Tuning an antibody against a Brevundimonas DUF6265 family protein

The target, a DUF6265 family protein from Brevundimonas: MLISFLAVAQVATSPVPSDLDWLAGYWLSCDNGREVAEYWSDARGGVLFNTTVNLRGDRVASERTMMAMVEGRLSFVYEPTGPNVVFPMTGLEGRRAVFENAENDFPQRVIYSRDGDVLTGRIEGTIDGQPQAMEWVYQSAELNARCPES

The starting antibody Fv, with heavy and light chains each numbered sequentially: VH: QVQLVQSGAEVKKPGSSVKVSCKASGGTSSNLAISWVRQAPGQGLEWMGGIDTLLGVTNYAQKFQGRVTITADESTSTAYMELSSLRSEDTAVYYCARVKILEYSRYRPSKSYLDIWGQGTTVTVSS VL: QSALTQPASVSASPGQSITISCTGTSSNSSRGNYISWYQQHPGKAPKLLIFDVNKRPSGVSHRFSGSKSGNTASLTISGLQAEDEADYYCSSPLSIPYIVFGTGTKVTVL

The two are predicted to dock like this:
């Protein structure tokens, strides 16, 4: 019998910010003296806020991003000190979200996926017609937890 | 007064590998941001790949993917570039250069530039 | 098929000004953000001249200036001198760690 009749029901709804609430949390990656954390809010007023912090020794690098509706589409938004870079969502299946901007030089594609307590962020696309990709893998952790052996 | 000092010239046979070192002297930072750039005789500059130990990123130009490995040893402030399966067209001067990063970005161009260059390492591949 | 196109050569007499262009491969390309320029004399490593489109590092002559309009960046050398005879490269950073270089321009002082 078709369980799926329940599953089929859904197609018509466009994704909304709360469909990404599985991003919410504190995500930590530890690698031989380098600490990377992503802070994600749940959907707050239609926006999920992120800060990403890289630490090594006395050096720091950070970025701010968000998931927000831009021109009616749920989008990954990079907030630099200048104009925002917007990647509209092109796919959402379970806990895998895909965002694309073909006009961006690199990356053209941002992917977040979650499997249990593991979050993976991936960027991919082409540079001068040649494929390139990078990815970061995090574990869920207690808010503000530090990497061990610091 | 940071300087980048590269290992000396190498003469290699086709099919072998070369590993070039790039030591940052005069610096005390525990992390490295280094690009590797080569220049064949009479040709322009060609980016091969780079490493940033703060962001934990190492990546390569697609042309060199599978043949190049870039590593760093922060304890000695030294980066390495190894190129395998050498061919005659790999004859070039190989430069390392420090990447100065004013604004990091994964999702758009970073505000960055190559502020200090090594002296170059000539690699000759002859049959 | 370089991502950043420069003229192959430019020449002028001492005291004149020259401009070297650096253009992305497509009118829709965003190449040109944070362009840097490098000078290379024969047999020597490149040297930084300009970063972030128009910034000069300490020790670089005010005769070198940079600008950008649309997807084209330009290096201007005013008061051309014999020592300016060299190859010049533009470069554009992308997302870390990626960098692209221009095709290079040979400057000849007549």
């Amino acid at each position: 019998m078709l369980i799926s009749f329940l599953a089929v029901a859904q197609v018509a709804t466009s994704p909304v910010p709360s469909d990404l609430d599985w991003l919410a949390g504190y995500w930590l990656s530890c690698d031989n003296g380098r600490e990377v954390a992503e802070y994600w809010s749940d959907a707050r007023g239609g926006v999920l806020f992120n800060t990403t912090v890289n630490l090594r020794g006395d050096r720091v690098a950070s970025e701010r991003t968000m998931m927000a509706m831009v021109e009616g589409r749920l989008s990954f938004v990079y907030e630099p000190t200048g104009p925002n870079v917007v990647f509209p969502m092109t796919g959402l299946e379970g806990r895998r979200a895909v965002f694309e901007n073909a006009e961006n030089d690199f990356p053209q594609r941002v992917i977040y996926s979650r499997d249990g307590d593991v979050l993976t962020g991936r960027i991919e696309g082409t540079i001068d017609g040649q494929p390139q990709a990078m990815e970061w893998v995090y574990q869920s952790a207690e808010l503000n937890a530090r990497c061990p052996e610091s | 007064q940071v300087q980048l000092v590269q290992s000396g010239a190498e003469v290699k046979k086709p099919g072998s590998s070369v590993k070039v070192s790039c030591k940052a002297s005069g610096g005390t930072s525990s992390n490295l941001a280094i690009s590797w750039v080569r220049q064949a005789p009479g040709q322009g500059l060609e980016w091969m790949g780079g490493i940033d130990t703060l962001l934990g990123v190492t990546n390569y130009a697609q042309k060199f993917q599978g043949r190049v490995t870039i590593t760093a040893d922060e304890s000695t402030s030294t980066a390495y570039m190894e190129l395998s399966s050498l061919r005659s067209e790999d004859t070039a001067v190989y430069y390392c250069a420090r990447v100065k990063i004013l604004e990091y970005s994964r999702y758009r161009p970073s505000k960055s530039y190559l502020d200090i260059w090594g002296q170059g390492t000539t690699v000759t591949v002859s049959s | 098929q370089s991502a950043l196109t420069q003229p192959a050569s430019v020449s002028a007499s001492p005291g004149q000004s020259i401009t070297i262009s650096c253009t992305g491969t497509s009118s829709n390309s965003s190449r040109g953000n944070y362009i840097s320029w490098y000078q290379q004399h024969p047999g020597k490593a490149p040297k930084l001249l300009i970063f972030d489109v128009n910034k000069r590092p300490s020790g670089v002559s005010h005769r070198f200036s940079g600008s950008k309009s649309g997807n084209t960046a330009s290096l201007t050398i005013s008061g051309l001198q014999a020592e300016d005879e060299a190859d010049y490269y533009c470069s554009s950073p992308l997302s870390i760690p990626y960098i692209v270089f221009g095709t290079g321009t040979k400057v000849t002082v007549l």

Every structure and every effect on binding described here is a computed prediction, not a measurement.

Trial 1. What happens with heavy Ser105→Ile, in CDR-H3? Result: the swap is strongly disfavored by the calculation. Serine only grazes target Glu63 and Tyr78. Isoleucine presses against Tyr78, while nearby heavy Tyr107 loses touch with target Glu63 and Phe87. The branched side chain may crowd the loop out of position.

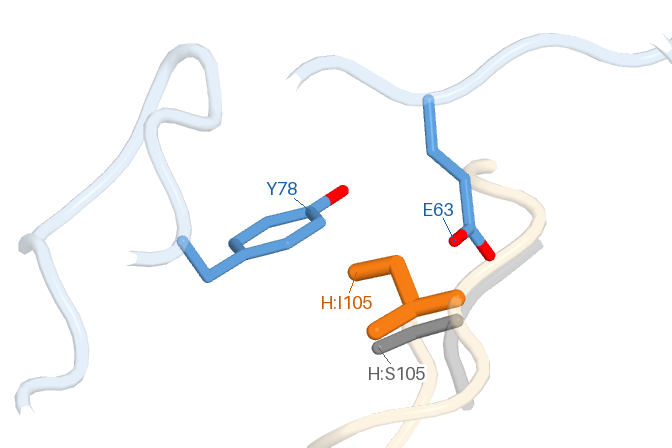
Heavy Ser105→Ile beside target Glu63 and Tyr78, with the old side chain gray, the new one orange and the target's residues blue. In every panel, a dashed line is a polar contact in that particular model; the text goes by what most predictions agree on, which may be fewer bonds.

Trial 2. How does heavy Tyr107→Asp + light Ser95→Asn + light Ile96→Glu fare? Result: the calculation strongly disfavors it. Heavy Tyr107 fills a largely hydrophobic pocket that includes target Phe76, Tyr78, Phe87, Val110 and Ile123. Aspartate hydrogen-bonds to Tyr78 but abandons much of that lining. Light Asn95 meets target Phe106, and light Glu96 stays peripheral. Replacing the ring with a charge is the likeliest cost, though it is not tested alone.

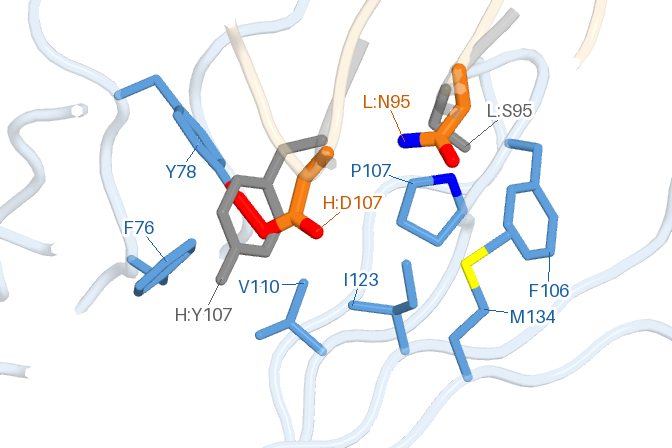
Heavy Tyr107→Asp and light Ser95→Asn near target Phe76, Tyr78, Phe106 and Ile123.

Trial 3. What about heavy Asn31→Ser, in CDR-H1? Result: this swap is favored and gives the new parent. Serine keeps asparagine's hydrogen bond to target Arg59 and now rests against target Arg56. Heavy Asp52 also gains a salt bridge to Arg59, perhaps because the shorter side chain leaves the arginine room to settle.

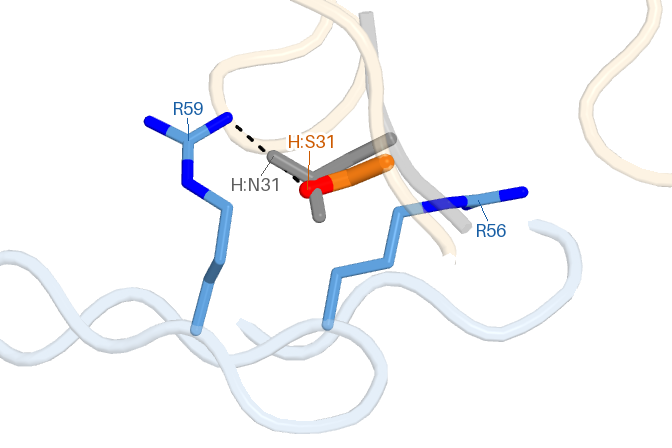
Heavy Asn31→Ser with target Arg56 and Arg59.

Trial 4. How is heavy Ser105→Phe received? Result: it is heavily disfavored. The ring extends serine's contact with target Tyr78 to Pro80, but heavy Tyr104 leaves target Ala61, and the heavy Asp52 salt bridge disappears. As with isoleucine, bulk here seems to unsettle contacts elsewhere.

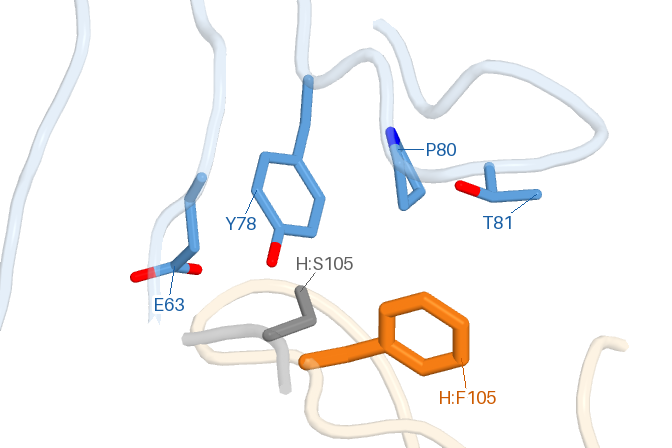
Heavy Ser105→Phe among target Glu63, Tyr78, Pro80 and Thr81.

Trial 5. What comes of heavy Arg108→Lys + light Ser30→Asp + light Tyr98→Arg? Result: the calculation sees little difference, and the parent stays. Lysine lies along target Tyr78, Pro80 and Val85 as arginine does, without the hydrogen bond to the Pro83 backbone. Light Asp30 merely brushes the target. Light Arg98 keeps the contact with target Ile127 but drops the bond to Gln132. Both bonds appear dispensable, unless the swaps offset one another.

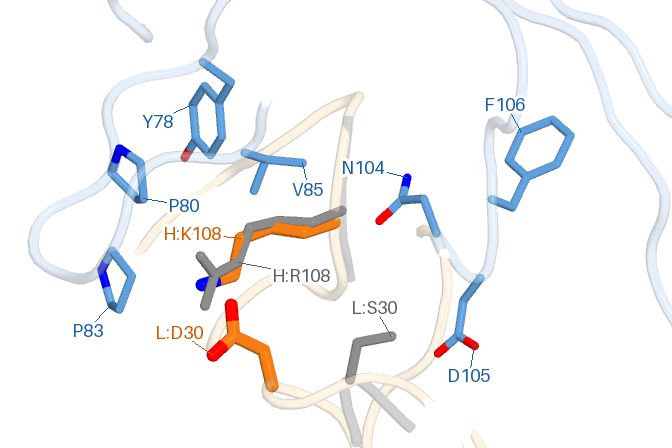
Heavy Arg108→Lys and light Ser30→Asp near target Tyr78, Pro80, Pro83 and Val85.

Trial 6. Where does heavy Leu54→Arg + heavy Leu55→Asp + light Ser30→Lys lead? Result: the set is disfavored by the calculation. In CDR-H2, Leu54 nestles against target Asn54, Leu55, Arg56 and Arg59, whereas arginine reaches only Gly57. Heavy Asp55 trades leucine's contact with target Asn54 for a salt bridge to Arg56, and light Lys30 finds no partner. Lost packing and a positive charge near the target's arginines plausibly outweigh the new bridge.

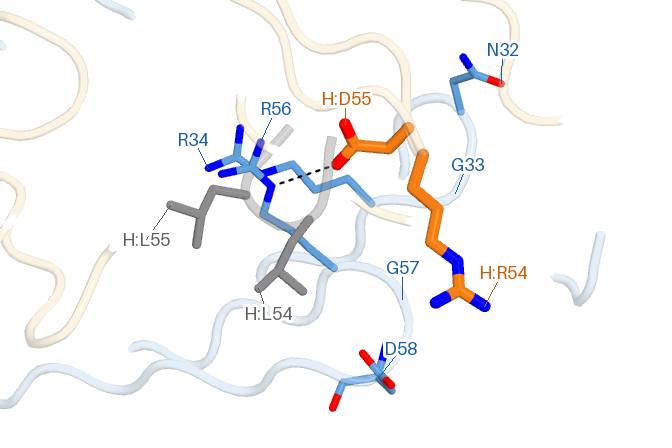
Heavy Leu54→Arg and Leu55→Asp near target Arg34, Arg56, Gly57 and Asp58, with the old binder laid onto the new pose.

Trial 7. What does heavy Tyr104→Ser do? Result: the calculation disfavors the swap. Tyrosine covers target Ala61 and Glu63, which serine hardly reaches, and heavy Arg106 loses its hydrogen bond to target Tyr138. The ring probably both fills space and steadies CDR-H3.

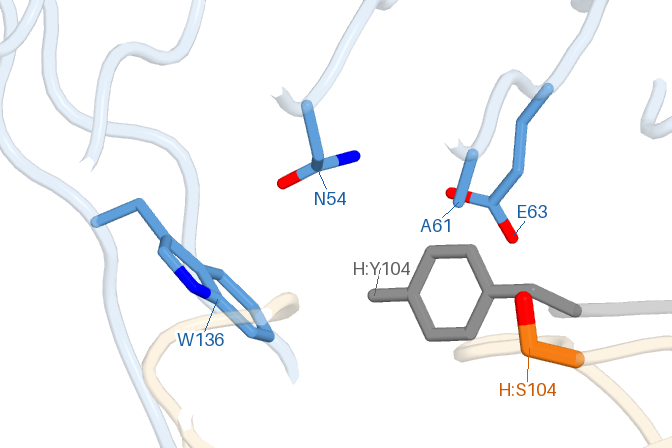
Heavy Tyr104→Ser with target Asn54, Ala61, Glu63 and Trp136.

Trial 8. How about heavy Val99→Ile + heavy Ile101→Val + light Ser95→Trp? Result: the combination is favored, and all three swaps carry forward. In CDR-L3, serine touches just target Phe106, while tryptophan spans Phe106, Ile123 and Met134, a hydrophobic patch suited to a broad ring. Neither new heavy residue holds a lasting target contact. Tryptophan is thus the likely contributor, though the trial does not isolate it.

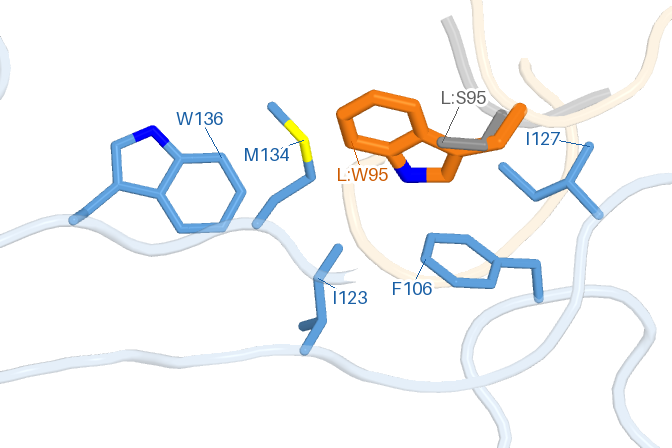
Light Ser95→Trp with target Phe106, Ile123, Ile127, Met134 and Trp136.

Trial 9. What follows from heavy Leu54→Phe + heavy Pro109→Trp + light Ile99→Phe? Result: favored by the calculation, this design becomes the parent. Heavy Phe54 retains leucine's contacts and adds target Val60 and Ala61, and heavy Thr53 gains a backbone hydrogen bond to target Arg56. Heavy Trp109 touches target Asp105 less than proline does, and light position 99 remains off the interface. Fuller packing by Phe54 may explain the gain, but the credit cannot be divided.

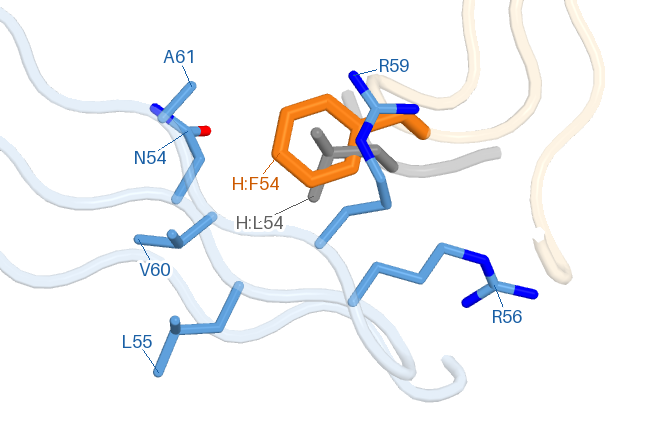
Heavy Leu54→Phe along target Asn54, Leu55, Arg56, Arg59, Val60 and Ala61.

Trial 10. How does heavy Asn59→Ser + heavy Tyr104→Ser + heavy Tyr107→Leu compare? Result: it is strongly disfavored. Both serines are out of contact, giving up target Ala61 and a faint touch on Gln132. Leucine still meets target Phe76, Tyr78 and Pro107 but misses Thr65, Val110 and Ile123. Tyr104→Ser is already costly alone, and an underfilled pocket probably adds to the loss.

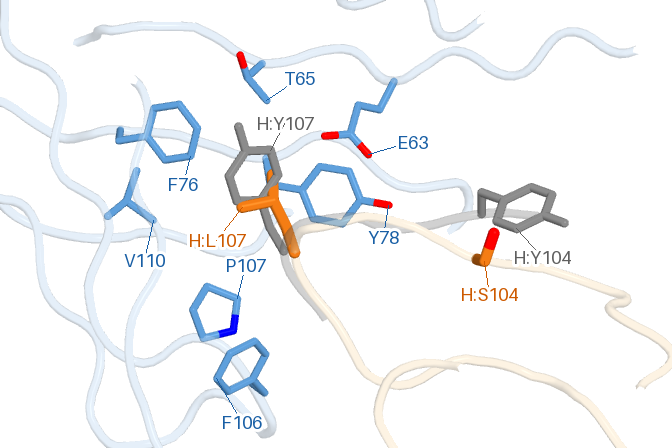
Heavy Tyr107→Leu and Tyr104→Ser near target Glu63, Thr65, Phe76, Tyr78 and Val110.

Trial 11. And heavy Ser105→Gly? Result: the calculation is essentially indifferent, so serine stays. Glycine gives up this parent's hydrogen bond from serine to target Tyr78. Set beside isoleucine and phenylalanine, this suggests that smallness matters more here than the hydroxyl.

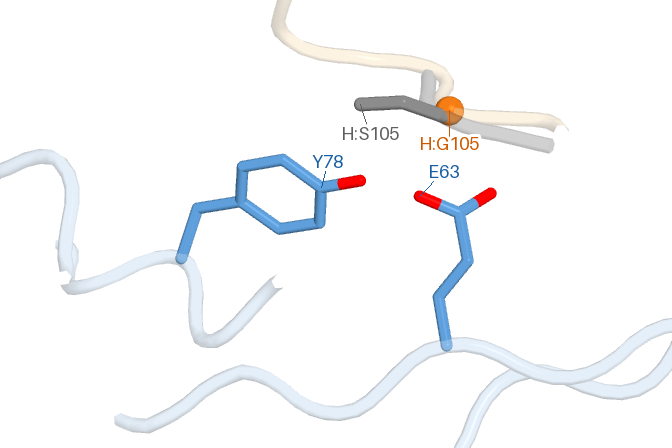
Heavy Ser105→Gly beside target Glu63 and Tyr78.

Trial 12. What is the effect of heavy Ser29→Asp + heavy Ser30→Asp + heavy Asn59→Glu? Result: the design is about level with the parent, which is kept. Heavy Asp30 replaces a hydrogen bond to target Asp58 with a close approach of like charges. Heavy Asp29 only skims target Arg59, and heavy Glu59 skims Gln132 and Met134. Exposure to solvent may soften the new charges.

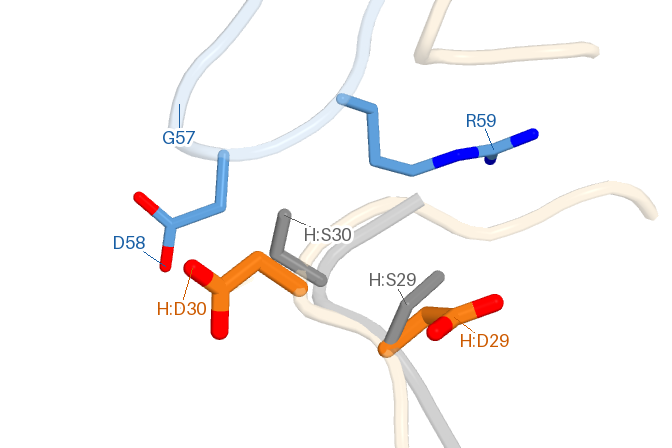
Heavy Ser30→Asp and Ser29→Asp near target Gly57, Asp58 and Arg59.

Trial 13. How does heavy Phe54→Leu + heavy Val101→Ile + heavy Tyr104→Arg turn out? Result: the calculation disfavors it. Leucine lets go of target Val60, and heavy Thr53 loses its backbone bonds to target Arg34 and Arg56. Arginine makes only glancing contact with target Ala61, where tyrosine sits snugly, and heavy position 101 stays clear of the target. Losing either ring could be responsible.

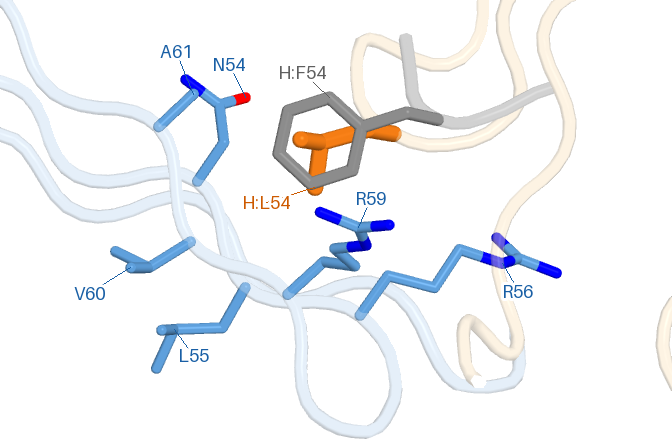
Heavy Phe54→Leu with target Asn54, Leu55, Arg56, Arg59, Val60 and Ala61.

Trial 14. What does heavy Val57→Met bring? Result: it is neither favored nor disfavored, and valine remains. The longer methionine reaches target Trp136, where valine has no stable contact in this parent. The contacts do not explain why this earns nothing.

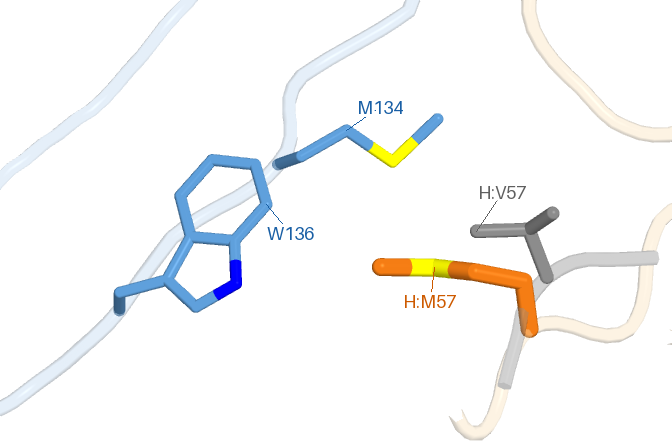
Heavy Val57→Met near target Met134 and Trp136.

Trial 15. What happens with heavy Ser31→Gly + heavy Arg106→Ser + heavy Tyr107→Thr? Result: the set is sharply disfavored by the calculation. Glycine loses the hydrogen bond to target Arg59. Serine forfeits arginine's salt bridge to target Glu38, its bonds to Glu63 and Tyr138, and its contact with Trp136. Threonine keeps only target Tyr78 from the pocket. Stripping two adjacent CDR-H3 anchors probably accounts for most of the drop.

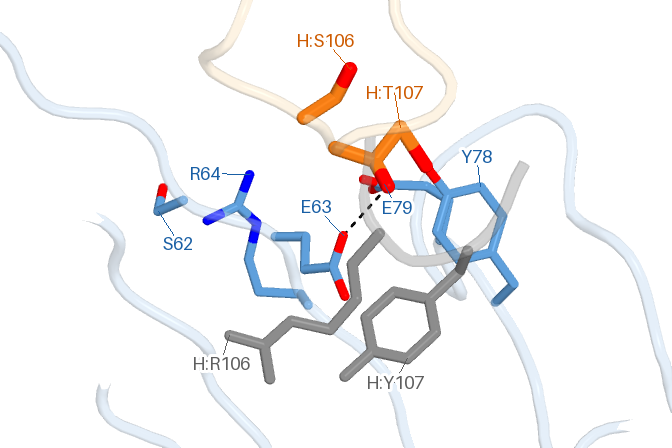
Heavy Tyr107→Thr and Arg106→Ser near target Glu63, Arg64 and Tyr78, with the old binder laid onto the new pose.

Trial 16. How does light Tyr98→Val do? Result: the calculation finds no real change, and the parent stands. Like arginine in trial 5, valine keeps the contact with target Ile127 and loses the hydrogen bond to Gln132, which again appears to matter little.

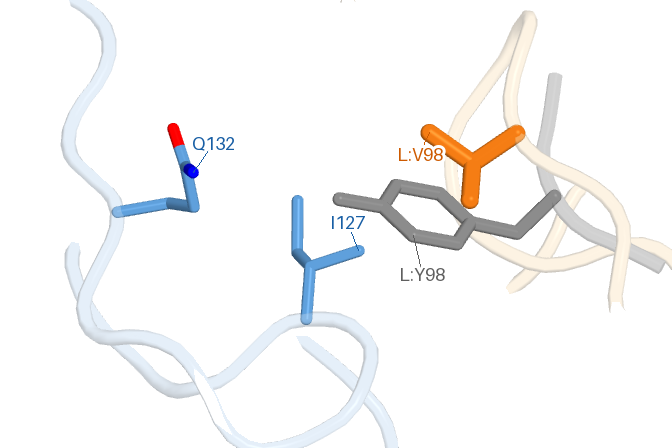
Light Tyr98→Val with target Ile127 and Gln132.

The best design comes from trial 9 and is strongly favored over the start, with a confidently predicted interface. It carries heavy Asn31→Ser + Leu54→Phe + Val99→Ile + Ile101→Val + Pro109→Trp and light Ser95→Trp + Ile99→Phe.

Its sequence: VH: QVQLVQSGAEVKKPGSSVKVSCKASGGTSSSLAISWVRQAPGQGLEWMGGIDTFLGVTNYAQKFQGRVTITADESTSTAYMELSSLRSEDTAVYYCARIKVLEYSRYRWSKSYLDIWGQGTTVTVSS VL: QSALTQPASVSASPGQSITISCTGTSSNSSRGNYISWYQQHPGKAPKLLIFDVNKRPSGVSHRFSGSKSGNTASLTISGLQAEDEADYYCSSPLWIPYFVFGTGTKVTVL

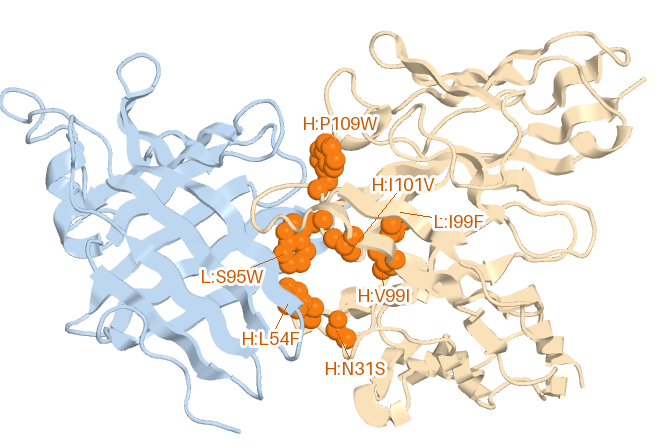
The whole final complex, with the target pale blue, the binder pale orange and the side chains that differ from the start as orange spheres.

For this target, the predictions favor large aromatic side chains at four places: heavy Tyr107 in the pocket around target Phe76, Tyr78, Val110 and Ile123; heavy Tyr104 over target Ala61; heavy Phe54 along the target's Asn54 to Ala61 hairpin; and light Trp95 on target Phe106, Ile123, Ile127 and Met134. Only Tyr104 is tested alone. The modelled interface also relies on the long, positive heavy Arg106 reaching target Glu38, and benefits from a small hydrogen-bonding serine at heavy 31 beside target Arg59.

The predictions favor keeping heavy 105 as small as serine or glycine, and they tolerate changes at heavy 57 and light 98. They point away from bulk at heavy 105, charged replacements for the hydrophobic heavy 54 and 55, and shrinking heavy 104, 106 or 107.